# Reading an Interface: A Minibinder on a Tail Fiber Assembly Protein

The surface covered here is a mixed one: greasy and aromatic side chains sit beside polar groups, an acid and a base. A binder therefore has to fill space and match charge at once. The target is a tail fiber assembly protein from Enterobacteriaceae, and the sequence shown may be only one domain of it. Every structure and every outcome below is computed by a prediction model; none has been tested at the bench.

Target sequence: MNTYKFSSNIFYPYALEQDYRAAGTWPDDGCDVSDAVYREFTAEPPPGKMRITGVDGMPAWQALPPLTKEQLVNLMEQQRQMLRSKADLEISWRQDAADAGMITEKEMAELALWKTYRVLVMRLDSSTVPKIIWPSLPETINN

Starting binder sequence: MSKKKKKKHRKVLRKVLKEIKEEGPEPFNVKKDLEKSFKFIEKVFEKNDKDIDEEILAEILFKIYKKLKSANNAEEVSTRRRDVINEIILELL

Folding the sequences together gives this model.
């Protein structure tokens, strides 16, 4: 006995049929599928794959297209901004301590490392995607 | 569920949505899908006369968020949300 209905790329467990009907979302169409099919296609997809509804109405895996260079550059720029923001936070209060004449020797060393890190992050060349080597965070001394 | 418990659950939802915004400028449309998920889960637990702990509810909402965030395109947002909701309800009920 099948335990799930598969319709428009969505699994509907028969155990929850009454709940889906009460919500008005139980499908009028679809295929009954086994628990094994449900477990396979709701688990982590194979690398580079996404679930679709196959031509037979059953779930199937379809290959994702490779990311374009433009998409890779966008991802790199998002990562750059996140790392830049982290560095800004770490620099800001240490720079305040320096300006107030309150900085410790440890904090001064950390400030210099974070400033160097930020420069390296901002100098990364987006044209080298996907082979970007991000500089290491100076977290090991920030205790 | 009582009005008092529903009010507590909505406070959990609001806190989770605030924490998601603080994680960055990733898709703000996830708020609507989380609200839909929250309402469905709440109705199922109410129908089954079950209470849900506030900490567990927060963990559930973050689990849904992470699945929505991992979607490769708009079509996957709906399917991943439904997959996670089904998994959670079947496990807890």
């Amino acid at each position: 006995m099948n335990t799930y209905k598969f319709s428009s790329n969505i699994f509907y467990p028969y155990a929850l049929e009454q709940d889906y009907r009460a919500a008005g979302t139980w499908p009028d169409d679809g295929c009954d599928v086994s628990d094994a099919v449900y477990r396979e296609f709701t688990a982590e997809p194979p690398p580079g794959k996404m679930r679709i509804t196959g031509v037979d109405g059953m779930p199937a895996w379809q290959a994702l297209p490779p990311l374009t260079k433009e998409q890779l550059v966008n991802l790199m720029e998002q990562q750059r901004q996140m790392l830049r923001s982290k560095a800004d936070l770490e620099i800001s209060w240490r720079q305040d301590a320096a300006d107030a004449g309150m900085i410790t020797e440890k904090e001064m060393a950390e400030l210099a490392l974070w400033k160097t890190y930020r420069v390296l992050v901002m100098r990364l060349d987006s044209s080298t995607v996907p082979k970007i080597i991000w500089p290491s965070l100076p977290e090991t001394i920030n205790n | 569920m009582s009005k008092k418990k529903k009010k507590k659950h909505r406070k959990v939802l609001r806190k989770v949505l605030k924490e998601i915004k603080e994680e960055g400028p990733e898709p703000f449309n996830v708020k609507k899908d989380l609200e839909k998920s929250f309402k469905f889960i709440e109705k199922v637990f109410e129908k089954n006369d079950k209470d849900i702990d506030e900490e567990i509810l927060a963990e559930i909402l973050f689990k849904i968020y992470k699945k929505l965030k991992s979607a490769n395109n708009a079509e996957e947002v709906s399917t991943r949300r439904r997959d996670v909701i089904n998994e959670i309800i079947l496990e807890l009920l």

The binder, a small helical protein, reaches the target mostly through its helices 2 and 4. On helix 2, F40 rests against the target's D19, Y20 and A23, V44 touches D19, and K47 forms a salt bridge with D19. On helix 4, T79 meets N9, R82 covers I10 and Y20, and D83 pairs with R51. N86 hydrogen-bonds to Y20 and to the backbone of F11 while touching P13. I89 and L90 lie against L16, and L90 also reaches P13. In a loop, N72 touches L64.

This starting binder is the first template. Each design mutates the current template, and a design predicted to bind better becomes the next one.

## 1. Positions 79 and 86

T to I at position 79 with N to W at position 86: good idea or bad idea for binding? Bad idea; predicted binding drops by a large margin. Both residues sit on helix 4, where T79 touches the target's N9 and N86 hydrogen-bonds to Y20 and the F11 backbone. The model finds no reliable placement for the variant, so its new contacts can't be read. A likely factor is that both mutations swap polar side chains for greasier ones where the target offers polar partners. The template stays.

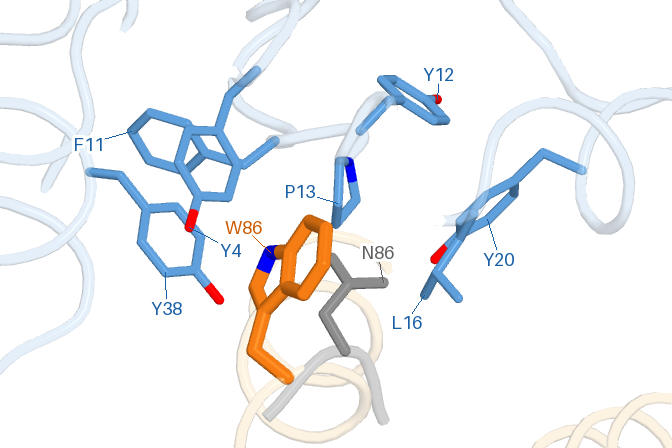
N to W at position 86, laid onto the template's pose, with the old side chain gray, the new one orange, and target residues Y4, F11, Y12, P13, L16, Y20 and Y38 blue. Here and below, any dashes link polar atoms that lie close in one sampled model; some don't hold up in repeat predictions, and the text doesn't count them.

## 2. Positions 27 and 47

Is it correct to say that the variant with P to L at position 27 and K to R at position 47 outperforms the template? Correct; it is predicted to bind better. P27, in a loop, has no steady contact with the target, while L27 reaches L67 and L75. On helix 2, R47 keeps the salt bridge K47 makes with D19, as both side chains are positively charged. Nearby, P25 now touches Q78, and the backbone of E26 hydrogen-bonds to Q78. The new greasy contacts probably help, though the two mutations come together and can't be credited separately. Both carry forward: the template now has L27 and R47.

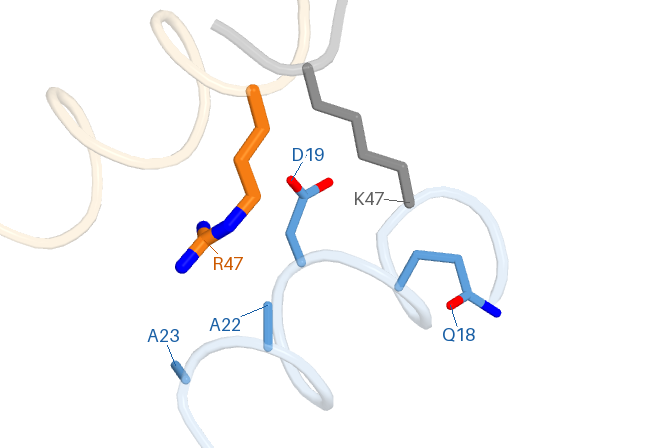
K to R at position 47, near target residues Q18, D19, A22 and A23.

## 3. Positions 25, 47, 73 and 79

Would a variant with P to K at position 25, R to E at position 47, N to S at position 73 and T to I at position 79 be preferred over the template? No, the template is predicted to bind far better. Loop residue P25 touches the target's L75, Q78 and Q79; R47 pairs with D19; loop residue N73 only grazes M50 and L64; T79 meets N9. The variant gets no dependable pose, so what replaces these contacts is unknown. One plausible problem is E47, which would set a negative charge near the negative D19. The template is unchanged.

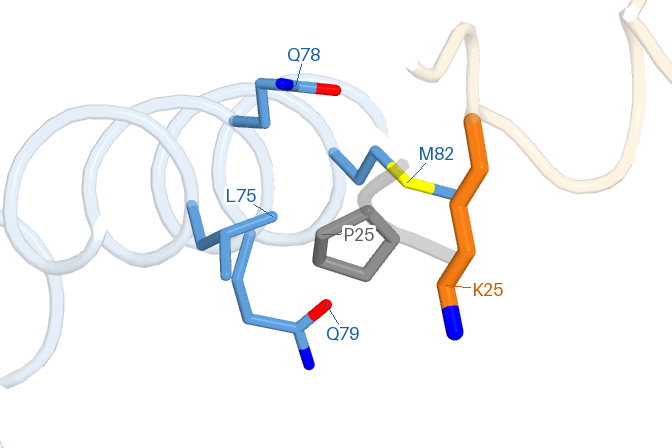
P to K at position 25, laid onto the template's pose, near target residues L75, Q78, Q79 and M82.

## 4. Positions 22 and 86

Rank E to Y at position 22 plus N to Q at position 86 against the template: which binds more strongly? The template does, by a wide predicted margin. Residue 22, in a loop, has no steady target contact in either version. On helix 4, Q86 keeps the hydrogen bonds to Y20 and the F11 backbone, still touches P13, and adds contact with Y20. Elsewhere, L27 loses L67, and F40 loses D19 and A23, while K67 gains a salt bridge with the target's E44. These changes don't fully explain so large a drop. The template stays.

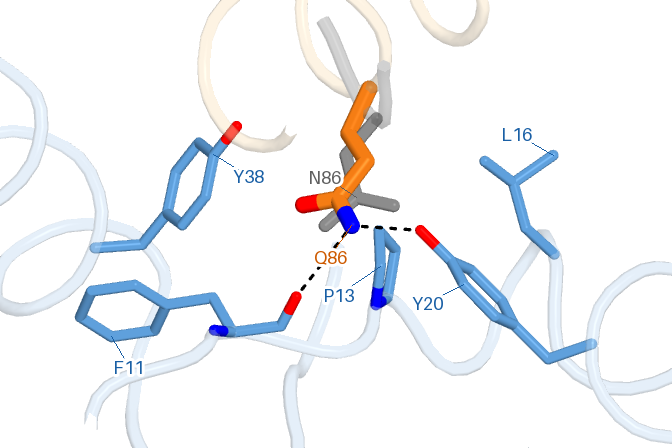
N to Q at position 86, near target residues F11, P13, L16, Y20 and Y38.

## 5. Positions 47, 79, 80 and 87

Is the variant with R to F at position 47, T to M at position 79, R to S at position 80 and E to S at position 87 predicted to improve on the template? No, it is a large step backward. R47 on helix 2 holds the salt bridge to D19, and T79 on helix 4 touches N9. R80 and E87, also on helix 4, only skim P45 and Y38. The model can't place this variant with confidence. F47 has no charge to offer D19, which may contribute, but four mutations are mixed together here. The template remains.

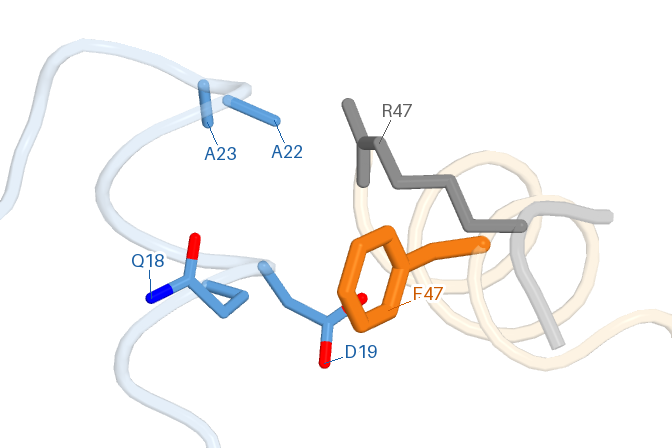
R to F at position 47, laid onto the template's pose, near target residues Q18, D19, A22 and A23.

## 6. Positions 44 and 89

Could V to Y at position 44 together with I to W at position 89 cost the binder some of its grip on the target? Yes, the predicted grip loosens. On helix 2, V44 rests on D19, whereas Y44 hardly meets it. On helix 4, W89 stays against L16 as I89 did, and L93 joins it there. The notable loss is F40, which gives up D19, Y20 and A23 altogether. Larger side chains may disturb the fit around F40, though the pair can't show which one matters. The template holds.

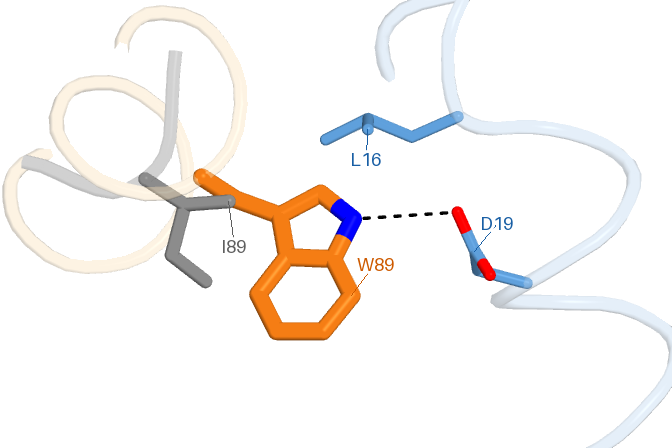
I to W at position 89, near target residues L16 and D19.

## 7. Positions 27 and 79

L to E at position 27 and T to Q at position 79: a good idea or a bad one? Bad; predicted affinity falls sharply. L27 touches L67 and L75 from its loop, and E27 has no steady contact. On helix 4, Q79 exchanges T79's contact with N9 for a hydrogen bond to the same residue. R47 also picks up Q18, but P25 and E26 lose their contacts with Q78, and P25 loses Q79. A charged E27 is probably a poor match for the greasy L67 and L75. The template is kept.

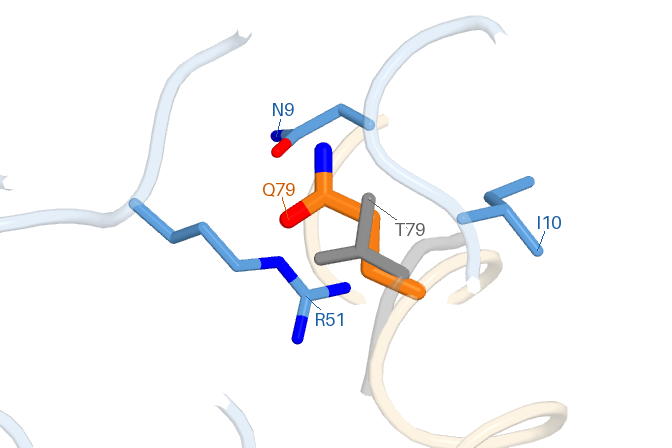
T to Q at position 79, near target residues N9, I10 and R51.

## 8. Positions 27 and 82

Does the variant with L to K at position 27 and R to E at position 82 outperform the template? It doesn't; it is predicted to do far worse. K27, like E27 before it, has no steady contact with the target. On helix 4, E82 still covers I10 and Y20 as R82 does, and adds a hydrogen bond to Y20. The whole pose shifts, however, and P25 and E26 again let go of Q78. With either charge at position 27 the greasy contact disappears, which suggests that polarity is the trouble there. The template stands.

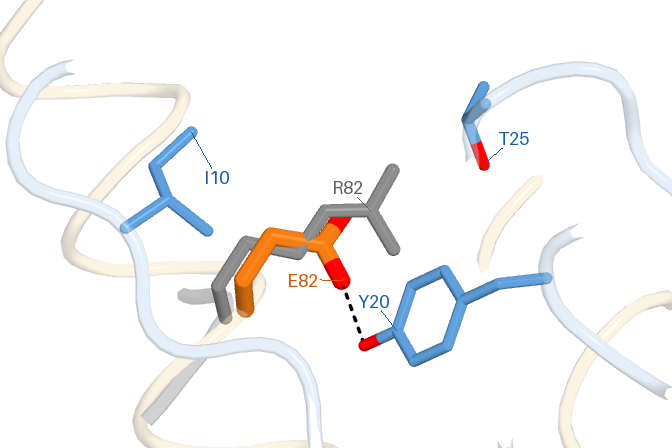
R to E at position 82, near target residues I10, Y20 and T25.

## 9. Positions 47 and 78

For engaging the target, would R to N at position 47 with S to N at position 78 be preferred over the template? No, the template is predicted to bind better. On helix 2, R47's salt bridge with D19 gives way to N47's faint contact with D19 and A22. Residue 78, on helix 4, merely grazes I10 before and after. P25 and E26 also lose Q78. Asparagine is polar but uncharged, so it can't replace the salt bridge, a likely part of the loss. The template is unchanged.

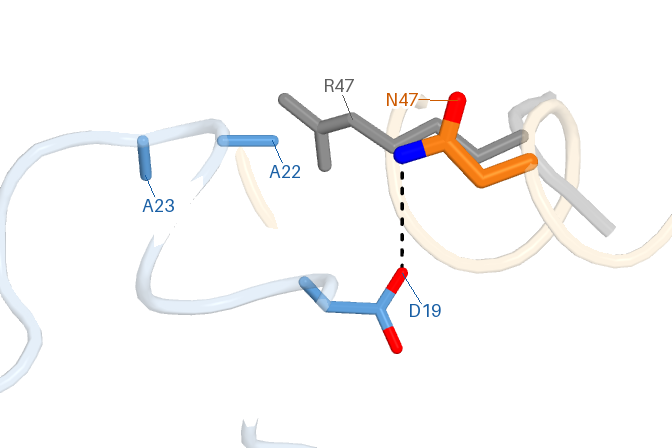
R to N at position 47, near target residues D19, A22 and A23.

## 10. Positions 25 and 82

Rank P to G at position 25 with R to N at position 82 against the template. The template is predicted to bind much more strongly. In the loop, G25 drops P25's contacts with L75, Q78 and Q79. On helix 4, N82 keeps I10 but loses Y20. The pose shifts, and L27 also comes away from L67 and L75, while R47 gains Q18. Glycine has no side chain to cover the target, and asparagine is shorter than arginine, so lost coverage is a reasonable reading. The template stays.

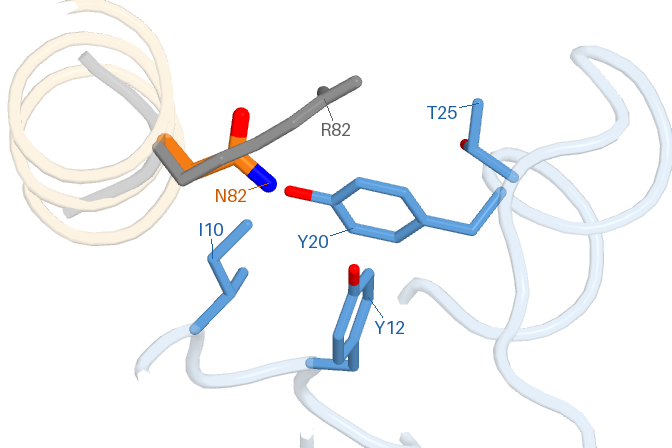
R to N at position 82, near target residues I10, Y12, Y20 and T25.

## 11. Positions 48 and 86

With respect to the target, is N to H at position 48 plus N to H at position 86 predicted to be an improvement? No, the two designs come out roughly equal. On helix 2, H48 hydrogen-bonds to D19, which N48 only brushes. On helix 4, H86 keeps N86's hydrogen bonds to Y20 and the F11 backbone, as well as P13, and adds contact with Y20. F40 loses D19 and A23, which may offset the gains. With no predicted advantage, neither mutation is carried forward.

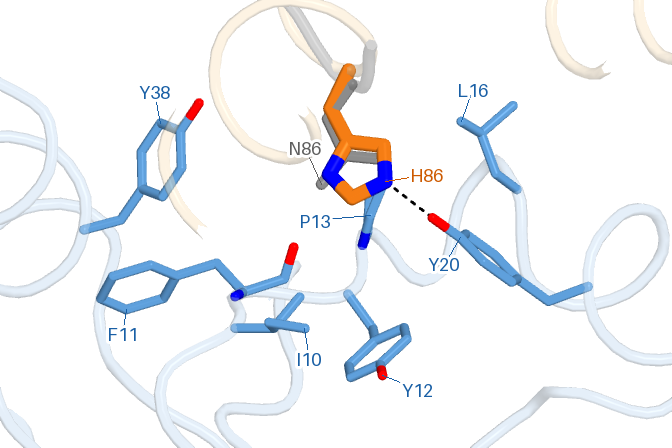
N to H at position 86, near target residues I10, F11, Y12, P13, L16, Y20 and Y38.

## 12. Positions 24, 40, 73 and 75

Could G to F at position 24, F to Q at position 40, N to S at position 73 and E to P at position 75 weaken the hold on the target? Yes, the predicted grip loosens greatly. None of the four new residues makes a steady contact. F40 on helix 2 gives up D19, Y20 and A23, and E75 on helix 4 gives up a hydrogen bond to N9. G24 and N73, both in loops, had little to lose. The pose shifts too. Replacing an aromatic side chain with a polar one at position 40 probably hurts, but the group hides its share. The template remains.

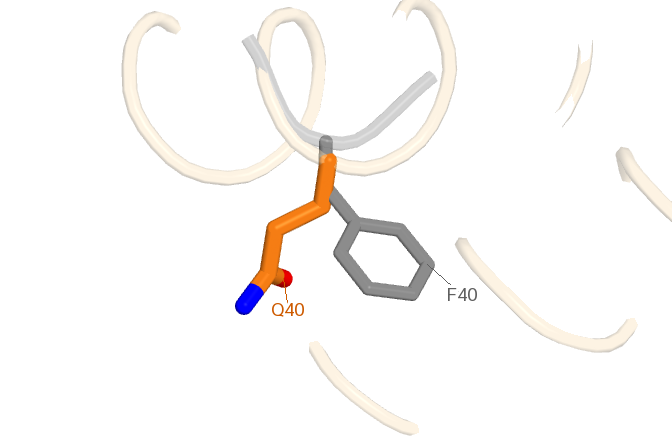
F to Q at position 40, with the old binder laid onto the new pose and no target residue close enough to be drawn.

## 13. Positions 26, 47, 79 and 87

E to S at position 26, R to Y at position 47, T to R at position 79, E to R at position 87: good or bad for binding? Bad, with a large predicted drop. The binder settles in a different pose. There Y47, on helix 2, touches P13, A15 and L16 instead of pairing with D19. S26 in the loop, and R79 and R87 on helix 4, have no steady contact, so E26's backbone bond to Q78 and T79's contact with N9 are gone. Tyrosine lacks the charge that suits D19, a possible reason the old arrangement fails. The template is kept.

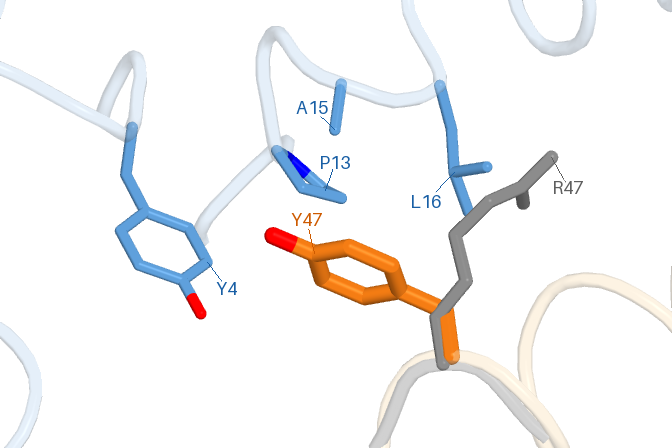
R to Y at position 47, with the old binder laid onto the new pose, near target residues Y4, P13, A15 and L16.

## 14. Positions 26 and 75

Is it correct that E to M at position 26 with E to N at position 75 outperforms the template? Incorrect; predicted performance is on par. M26, in the loop, loses the backbone hydrogen bond to Q78, and N75, on helix 4, loses the hydrogen bond to N9. L27 also releases L67 and L75, and E76 releases M50. The contacts don't explain why so many losses cost so little. The template stays.

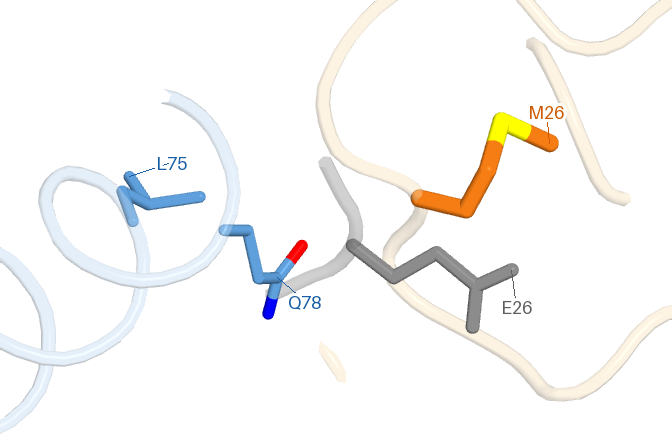
E to M at position 26, near target residues L75 and Q78.

## 15. Positions 24 and 86

Would the variant with G to I at position 24 and N to M at position 86 be the better choice for this target? No, the template is predicted to bind far better. Loop residue I24 has no steady contact, and G24 had only a faint one with M82. On helix 4, M86 touches Y4, F11, P13 and Y38, but N86's hydrogen bonds to Y20 and the F11 backbone vanish. Methionine's greasy side chain can't replace them, which may outweigh the wider contact. P25 and E26 lose Q78 as well. The template is unchanged.

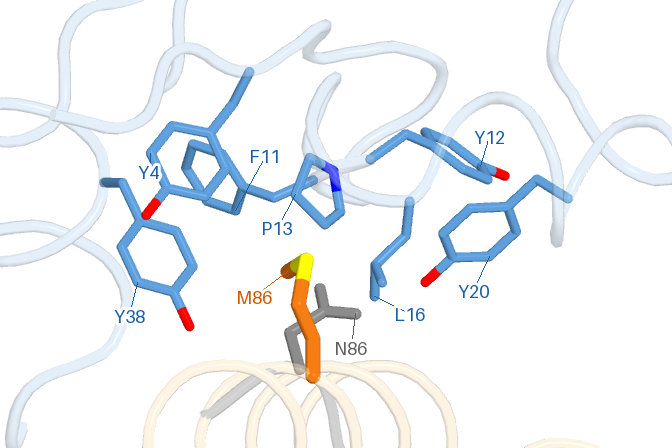
N to M at position 86, near target residues Y4, F11, Y12, P13, L16, Y20 and Y38.

## 16. Positions 26, 68, 79 and 82

Rank E to A at position 26, L to M at position 68, T to S at position 79 and R to H at position 82 against the template. The variant is predicted to bind more strongly. On helix 4, S79 still touches N9 and adds hydrogen bonds to its side chain and backbone, while H82 keeps R82's cover of I10 and Y20. Residue 68, on helix 3, has no steady contact either way. A26 loses the backbone bond to Q78, P25 loses Q78 and Q79, and L27 loses L67, but R47 gains Q18. The small, polar serine seems to suit N9, though the four mutations can't be separated. All four carry forward.

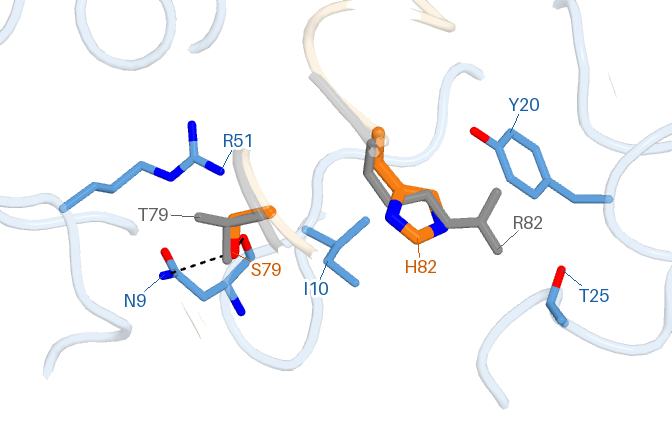
T to S at position 79 and R to H at position 82, near target residues N9, I10, Y20, T25 and R51.

## The final design

The last template is the overall best, and is predicted to bind far better than the starting binder. It carries L27, R47, A26, M68, S79 and H82.

Final binder sequence: MSKKKKKKHRKVLRKVLKEIKEEGPALFNVKKDLEKSFKFIEKVFERNDKDIDEEILAEILFKIYKKMKSANNAEEVSSRRHDVINEIILELL

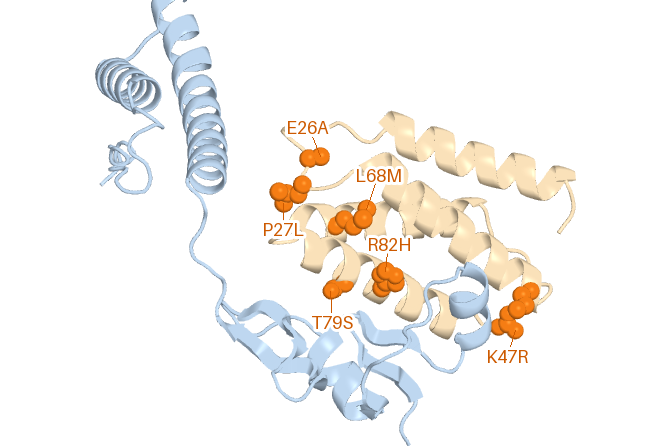
The whole final complex, with the target pale blue, the binder pale orange, and the side chains that differ from the start shown as orange spheres.

## What this target wants from a binder

The predictions favor a positive charge at position 47, facing the target's D19. Lysine and arginine both make the salt bridge, and every design that puts E, F, N or Y there fares worse, always alongside other mutations.

At position 86 they favor a polar side chain that bonds to Y20 and the F11 backbone. Histidine holds level in company with H48, but glutamine keeps the same bonds in a design that falls far behind, so those bonds alone are not enough. Tryptophan and methionine appear only in much weaker designs.

Position 79 seems to want something small and polar beside N9. Serine is in the best design, while I, M, Q and R all appear in poor ones. At position 82, cover over I10 and Y20 matters, but E keeps it and still sits in a losing design; histidine is the safer choice.

F40 deserves to stay aromatic against D19, Y20 and A23, with doubt, since its one replacement came in a group. A greasy residue suits position 27 better than a charged one. The backbone bond at position 26 looks dispensable, as designs without it can match or beat their template. N72, D83 and L90 hold contacts in the final design but are never mutated, so keeping them is caution, not a tested lesson.

Above all, avoid a negative charge facing D19, greasy side chains in place of N86, and the assumption that more contacts always mean stronger predicted binding.